Designing a minibinder against an SCP domain from Clupeocephala

How does a small protein grip a site made of exposed strands and loops? Backbone groups need hydrogen-bond partners, greasy side chains need cover, and charges need tolerable neighbours. Our target is an SCP domain-containing protein from Clupeocephala, and our binder has 72 residues.

Target sequence: ETDSSQMRRDKEEALHGAPPLTYNSKMCSEAQKWADECLRIHTLGHSETKDGENVFFKSGSPSVSITGKDAVDAWYSEIKDYNFKKPGFKSGTGHFTQVVWKESKELGLGMATDGRMAFVVGQYRPPGNFSNPGQFEANVLPKSKFM

Starting binder: MRRGRGRVRVESPDGTPPYDLTVVIDENGDVVERTMTLEPNPRRYRPVPLESPRARRVREEARRLAEEEARR

Here is the predicted structure of the unmutated complex.
């Protein structure tokens, strides 16, 4: 789930003009450590990383069915609330903007599960979501603009 | 009753990140899925416990919304 298939889905979502993200194995190890910790303490939270970070929790009954696609789809789905005519940070859109952030080059993914609950952690380097003037305009592009 | 989905947005008055919680119920009204996302932020937020009185109230609200959706 953190293999090349996961990378390909991330690249397809990056049709917003972002270069393909490259997995970084050390970042994957760090994301995995944090996912393991969230599972151990039954708590979803952000780590102390300086990378951009998206986190996702899912549980299921009688068991959880999850792929890395579930987390990425949930994060990307916030595109529905993002206004490309008024670029900038807006609460409830920040997972999407990090996923497509043009200047982010590397990705670390980790997933931890006990069969009933699962935690997914994605870390992006360099981090996205800077609100300095011009940053969202330059890094969060409409999908059709670079096709 | 059909499958239903309810979503609750929680703002962060207590230092936790804003987050979304979604609950899915089956035809019997049983919860079969929960998902949660936390707003990304470069500043550190306090973690969100999955089990707390607040978490329970949020899940119950999401369940009520899922039931309403299932009946439409």
């Amino acid at each position: 789930e953190t293999d090349s298939s996961q990378m390909r889905r991330d690249k397809e979502e990056a049709l917003h003009g972002a270069p393909p993200l490259t997995y970084n194995s050390k970042m994957c190890s760090e994301a995995q450590k944090w996912a393991d910790e969230c599972l151990r303490i039954h708590t979803l939270g952000h780590s102390e990383t300086k990378d951009g970070e998206n986190v996702f929790f899912k549980s299921g009954s009688p068991s959880v069915s999850i792929t890395g696609k579930d987390a990425v789809d949930a994060w990307y789905s916030e595109i529905k609330d993002y206004n490309f005519k008024k670029p900038g940070f807006k609460s409830g859109t920040g997972h999407f903007t990090q996923v497509v952030w043009k200047e982010s080059k590397e990705l670390g993914l980790g997933m931890a599960t006990d069969g009933r609950m699962a935690f997914v952690v994605g870390q992006y380097r360099p981090p996205g979501n800077f609100s300095n003037p011009g940053q969202f305009e330059a890094n969060v592009l409409p999908k059709s603009k670079f096709m | 009753m059909r499958r239903g989905r309810g979503r609750v947005r929680v703002e962060s008055p207590d230092g936790t990140p804003p987050y979304d919680l979604t609950v899915v119920i089956d035809e019997n009204g049983d919860v079969v899925e929960r998902t949660m996302t936390l707003e990304p932020n470069p500043r550190r937020y306090r973690p969100v416990p999955l089990e707390s009185p607040r978490a329970r109230r949020v899940r119950e609200e999401a369940r009520r919304l899922a039931e309403e959706e299932a009946r439409r």

Every structure here is computed, and every gain, loss or tie is an estimate rather than a measurement. Each candidate makes swaps in the best design so far and is compared with it. Swapped residues always belong to the binder.

1. What happens with Arg9Gly and Val48Trp? Arg9 hydrogen-bonds to target Ser91, and Val48 pairs its backbone with target Leu44. The predicted effect is negative. The model cannot place this binder reliably, so there are no new contacts to interpret.

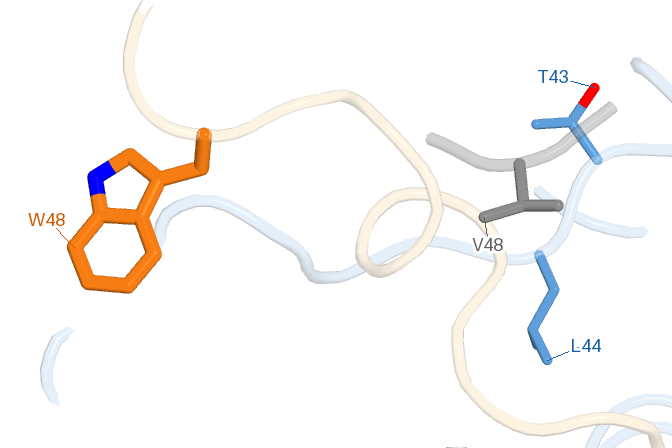
Val48Trp, overlaid on the earlier pose near target Thr43 and Leu44, with the old side chain gray, the new one orange and target residues blue. In every panel, a dashed line is a polar contact in that particular model; the text goes by what most predictions agree on, which may be fewer bonds.

2. How do Glu33Thr and Glu39Tyr fare? Glu33 rests against target Lys58, while Glu39 touches target Phe89 and Ser91 and hydrogen-bonds to Ser91 and, through backbone, His46. This candidate is less likely to bind, by the model. Its placement is uncertain, and removing either acid could be responsible.

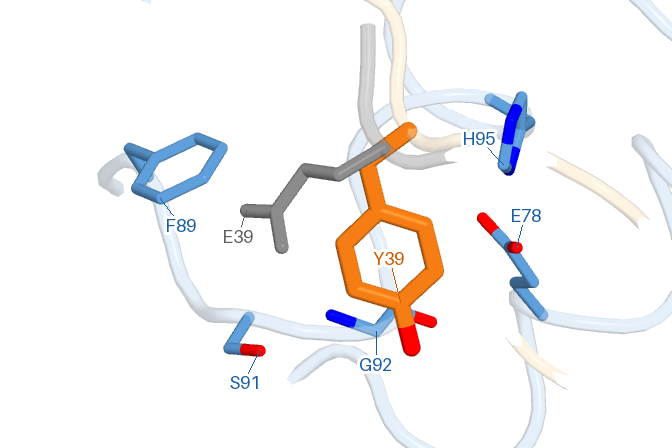
Glu39Tyr near target Phe89, Ser91 and His95.

3. What about Pro13Glu with Glu39Asp? Pro13 has no lasting target contact, and Glu39 is that same loop partner of target Ser91. The pair is predicted to boost binding greatly, and both swaps carry forward. Asp39 leaves target Phe89 but keeps its hydrogen bonds, and binder Leu50 gains target Met117. A shorter acid may fit more neatly, though Glu13, still without contacts, could contribute.

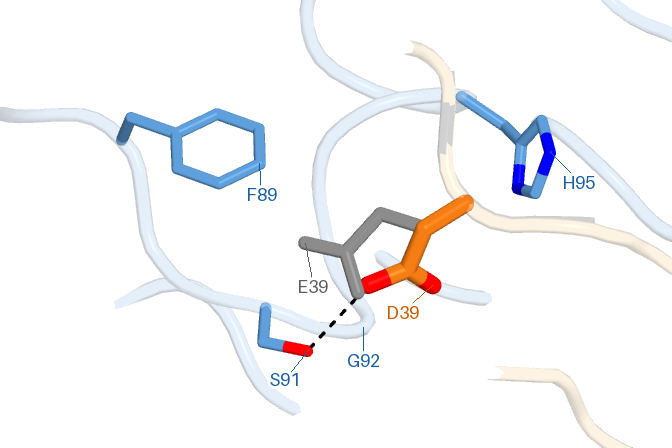
Glu39Asp near target Phe89, Ser91 and His95.

4. What follows from Val31Thr and Pro49Gln? Val31 grazes target Ser61, and Pro49 brushes target His42 and Thr43. The predicted effect is strongly negative, and no dependable binding arrangement emerges. Proline may brace its loop, but the swaps are not separated.

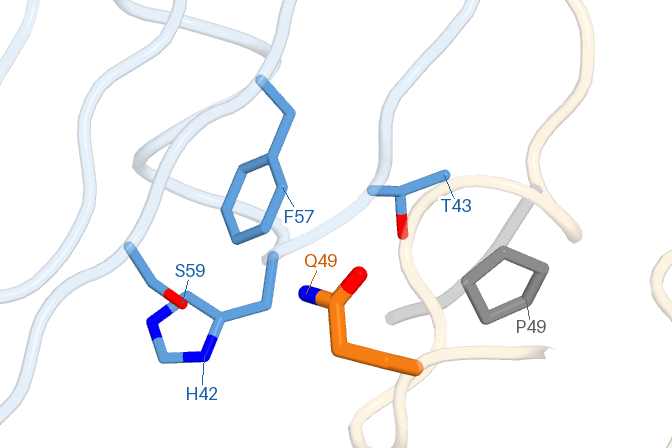
Pro49Gln, overlaid on the earlier pose near target His42 and Thr43.

5. How does the site take Leu38Phe and Pro40Gln? Leu38 lies against target Leu44, Gly45 and Val55, with a backbone hydrogen bond to His95. Pro40 covers target Gly94 and His95. By the model, binding becomes far less likely. Phe38 keeps leucine's contacts, while Gln40 leaves His95 and hydrogen-bonds to target Asn54, Asn129 and the Glu53 backbone. Those bonds may not repay the cost of displacing water, losing proline's rigidity or fitting a larger ring.

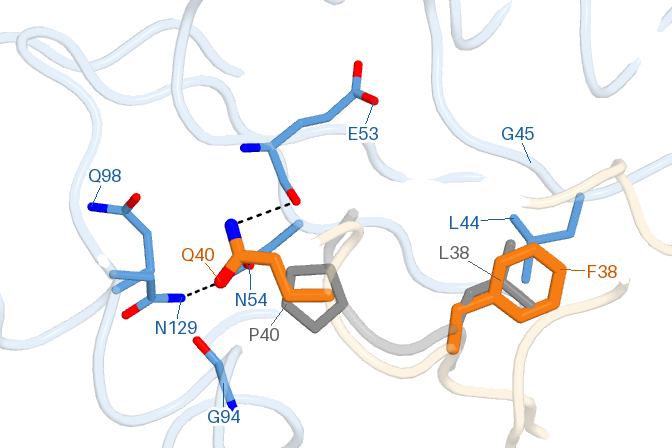
Leu38Phe and Pro40Gln near target Leu44, Glu53, Asn54, Gly94 and Asn129.

6. What does Leu50Phe do alone? Leu50 nestles among target His42, Phe57, Met117 and Phe119, pairing backbones with His42. The swap is predicted to diminish binding sharply. Phe50 adds target Thr43 and Leu44 but loses Met117 and the backbone bond, despite a new salt bridge between binder Glu33 and target Lys58. The ring probably fits poorly and displaces its loop.

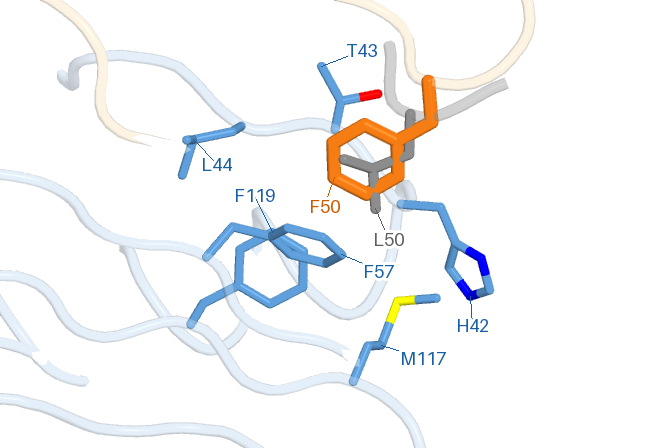
Leu50Phe among target His42, Phe57, Met117 and Phe119.

7. Where do Arg7Leu and Glu33Arg lead? Arg7 sits near the similarly charged target Lys80, and Glu33 lies against target Lys58. The predicted effect is negative. Leu7 has no regular partner, and Arg33 puts a positive charge beside Lys58, plausibly trading one repulsion for a costlier one.

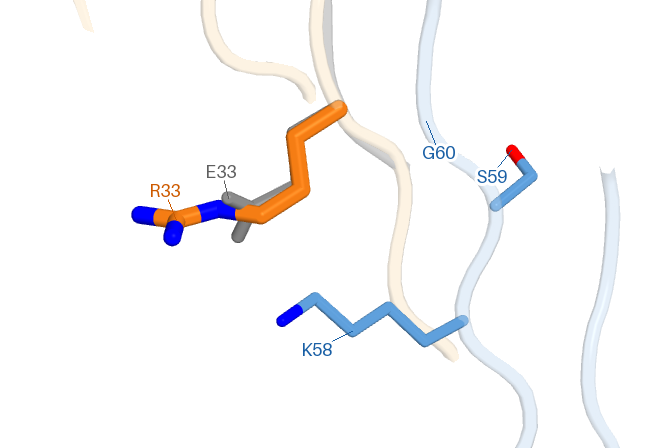
Glu33Arg beside target Lys58.

8. And Asp39Ala? Asp39 hydrogen-bonds to target Ser91 and, through backbone, to target His46. The model rates this candidate less likely to bind. Ala39 keeps the His46 bond but loses Ser91, which suggests that the carboxylate is doing useful work.

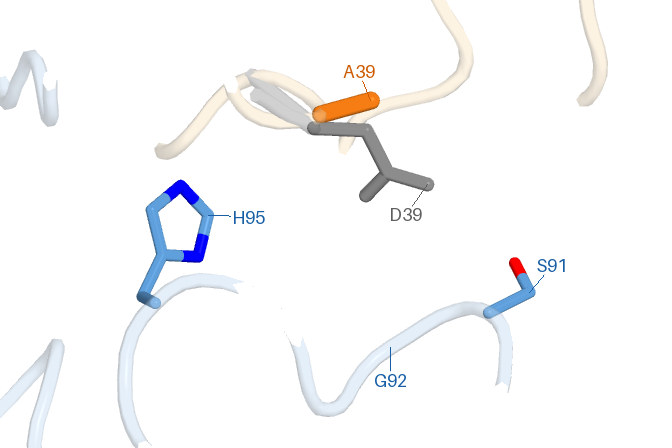
Asp39Ala near target Ser91 and His95.

9. What comes of Thr37Ile and Leu50His? Thr37 leans on target Phe56, and Leu50 occupies the patch around target Phe57 and Phe119. Together they are predicted to diminish binding greatly. The model finds no trustworthy placement. Histidine, a ring like phenylalanine and more polar, may suit that patch badly, though Ile37 could share the blame.

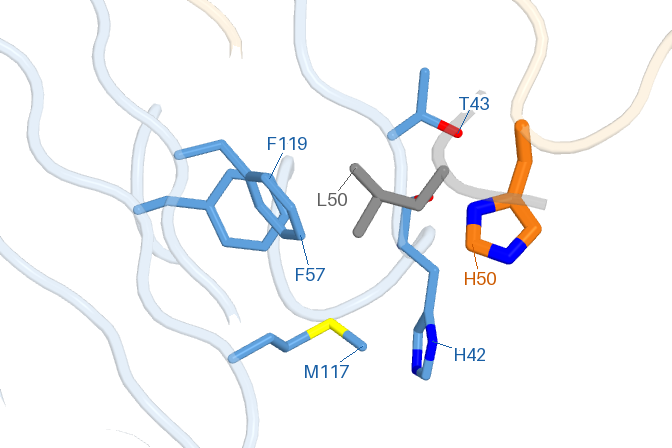
Leu50His near target His42, Phe57 and Phe119.

10. How about Arg34His with Val48Ala? Arg34 now lies against target Phe57 and pairs backbones with target Ser59, as Val48 does with target Leu44. The predicted effect is strongly negative. Both pairings survive, but His34 misses Phe57. That loss may matter, as may the smaller side chain at 48.

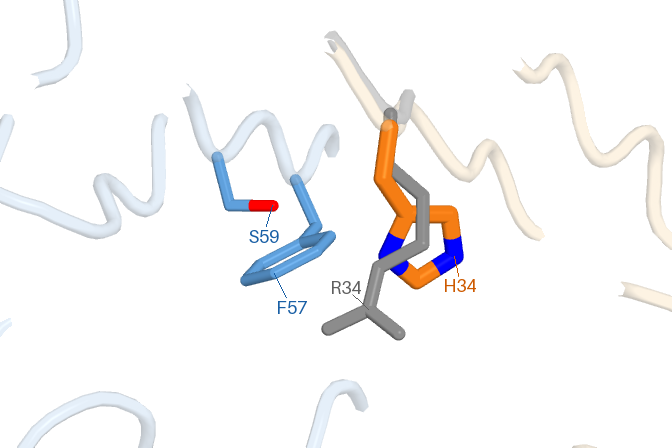
Arg34His near target Phe57 and Ser59.

11. What does Glu33Lys do by itself? Glu33, remember, rests against target Lys58. The candidate is much less likely to bind, by the model. Lys33 still touches Lys58, but the binder shifts on the target. Repulsion between the lysines is a reasonable inference.

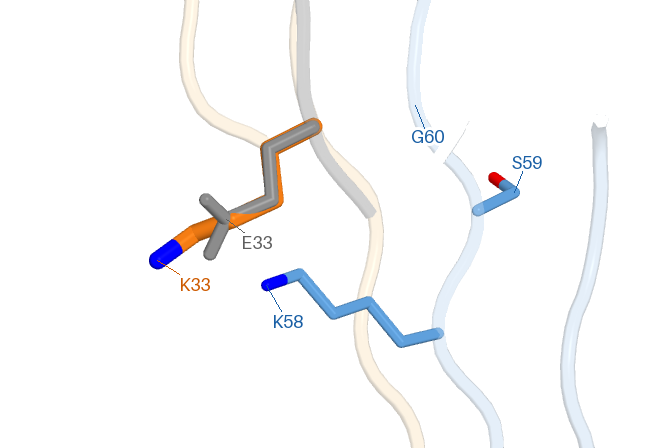
Glu33Lys beside target Lys58.

12. What should we expect from Tyr45Ser? Tyr45 sits in a loop without any consistent target contact. The predicted effect is strongly positive, and Ser45 carries forward. It just brushes target His46, which binder Leu38 now also touches. Removing the bulky ring may let this region settle closer.

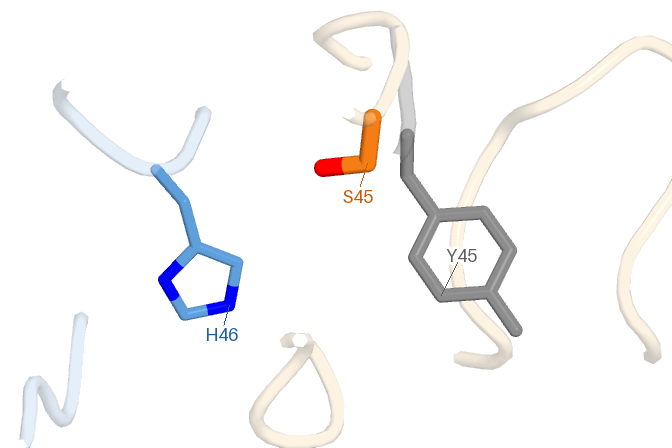
Tyr45Ser near target His46.

13. What happens when Arg34His comes with Leu38Val? Arg34 touches target Phe57, and Leu38 spans target Leu44, Gly45, His46 and Val55. The pair is predicted to diminish binding. His34 gains a hydrogen bond to target Ser59 but misses Phe57, Val38 keeps only Leu44 of those packing partners, and binder Thr37 leaves target Phe56. Both replacements may be too short.

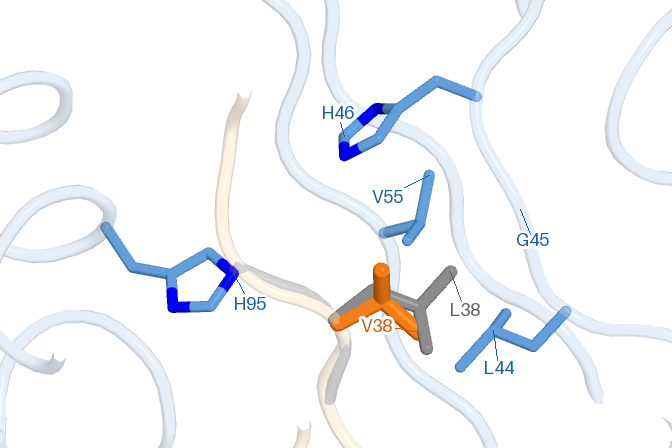
Leu38Val near target Leu44, Gly45, His46 and Val55.

14. What about Glu51Asp and Glu60Ala? Neither the loop residue Glu51 nor the helix residue Glu60 keeps contact with the target. By the model, this candidate is more likely to bind, and both swaps carry forward. The new residues also lack target partners, so contacts do not explain the gain.

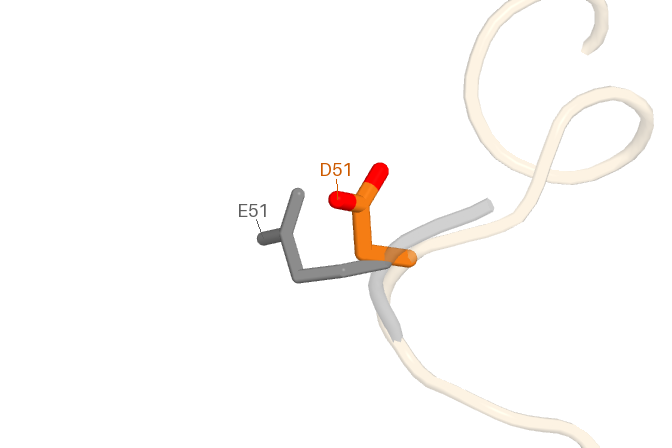
Glu51Asp, with no target residue close enough to draw.

15. How do Arg9Gly and Arg34Lys fare? Arg9 hydrogen-bonds to target Ser91, and Arg34 lies against target Phe57. The predicted effect is negative. Both contacts vanish, although Lys34 retains its backbone pairing with target Ser59. Either loss could be the cause.

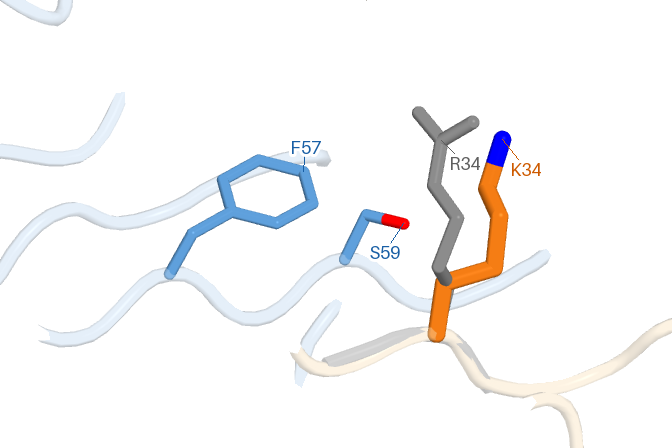
Arg34Lys near target Phe57 and Ser59.

16. And if Arg34Lys comes with Glu33Trp? These neighbours touch target Phe57 and Lys58, respectively. Binding becomes far less likely, by the model. Trp33 still meets Lys58, and Lys34 adds a hydrogen bond to target Ser59 but misses Phe57. Losing the acid probably adds to the cost.

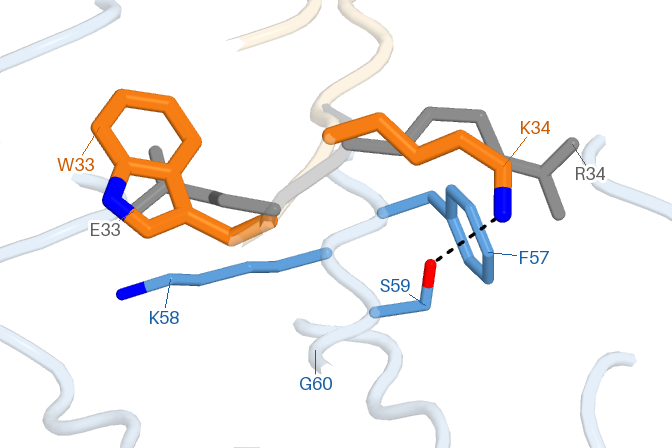
Glu33Trp and Arg34Lys near target Phe57, Lys58 and Ser59.

17. What does Arg34Glu do? Arg34 has its side chain on target Phe57 and its backbone paired with target Ser59. The predicted effect is roughly neutral, and Arg34 stays. Glu34 keeps both interactions, suggesting that packing matters more here than charge. Binder Leu50 loses target Met117, as in several poorer candidates, so that loss alone is unlikely to explain them.

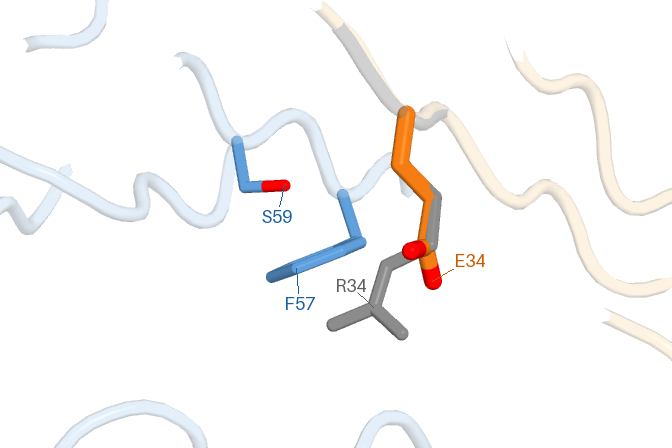
Arg34Glu near target Phe57 and Ser59.

18. What comes of Val31Ser? Val31 only skims target Ser61. The swap is predicted to diminish binding. Ser31 takes over the backbone pairing with Ser61 from binder Val32, and binder Glu33 moves from target Lys58 to Phe57. Binder Arg9 also loses target Ser91. The strand appears to slip out of register.

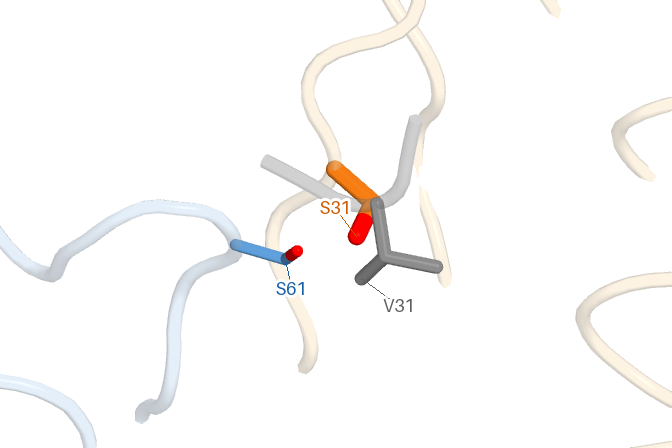
Val31Ser near target Ser61, with the old binder overlaid on the new pose.

The best design overall is candidate 14, carrying Pro13Glu, Glu39Asp, Tyr45Ser, Glu51Asp and Glu60Ala. Its interface is modelled with confidence, and it is predicted to be far more likely to bind than the start.

Final binder: MRRGRGRVRVESEDGTPPYDLTVVIDENGDVVERTMTLDPNPRRSRPVPLDSPRARRVRAEARRLAEEEARR

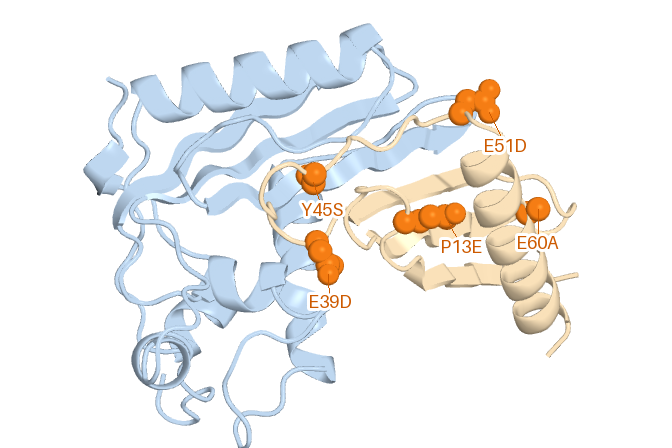
The final complex, with the target pale blue, the binder pale orange and changed side chains as orange spheres.

So what does this target want? The predictions favor a strand whose binder positions 32, 34 and 36 pair with target Ser61, Ser59 and Phe57, apparently kept in register by Val31. They favor an acid at 33 beside target Lys58, a side chain at 34 that reaches target Phe57, and a short acid at 39 for target Ser91.

They also favor leucine at 50 against target Phe57 and Phe119, backbone anchors at 48 and 50 to target Leu44 and His42, and a small residue at 45. Leu38 and the prolines at 40 and 49 seem worth keeping, though they were changed only alongside other residues. The predictions argue against positive charge at 33, rings at 50, and assuming that extra hydrogen bonds make a better design.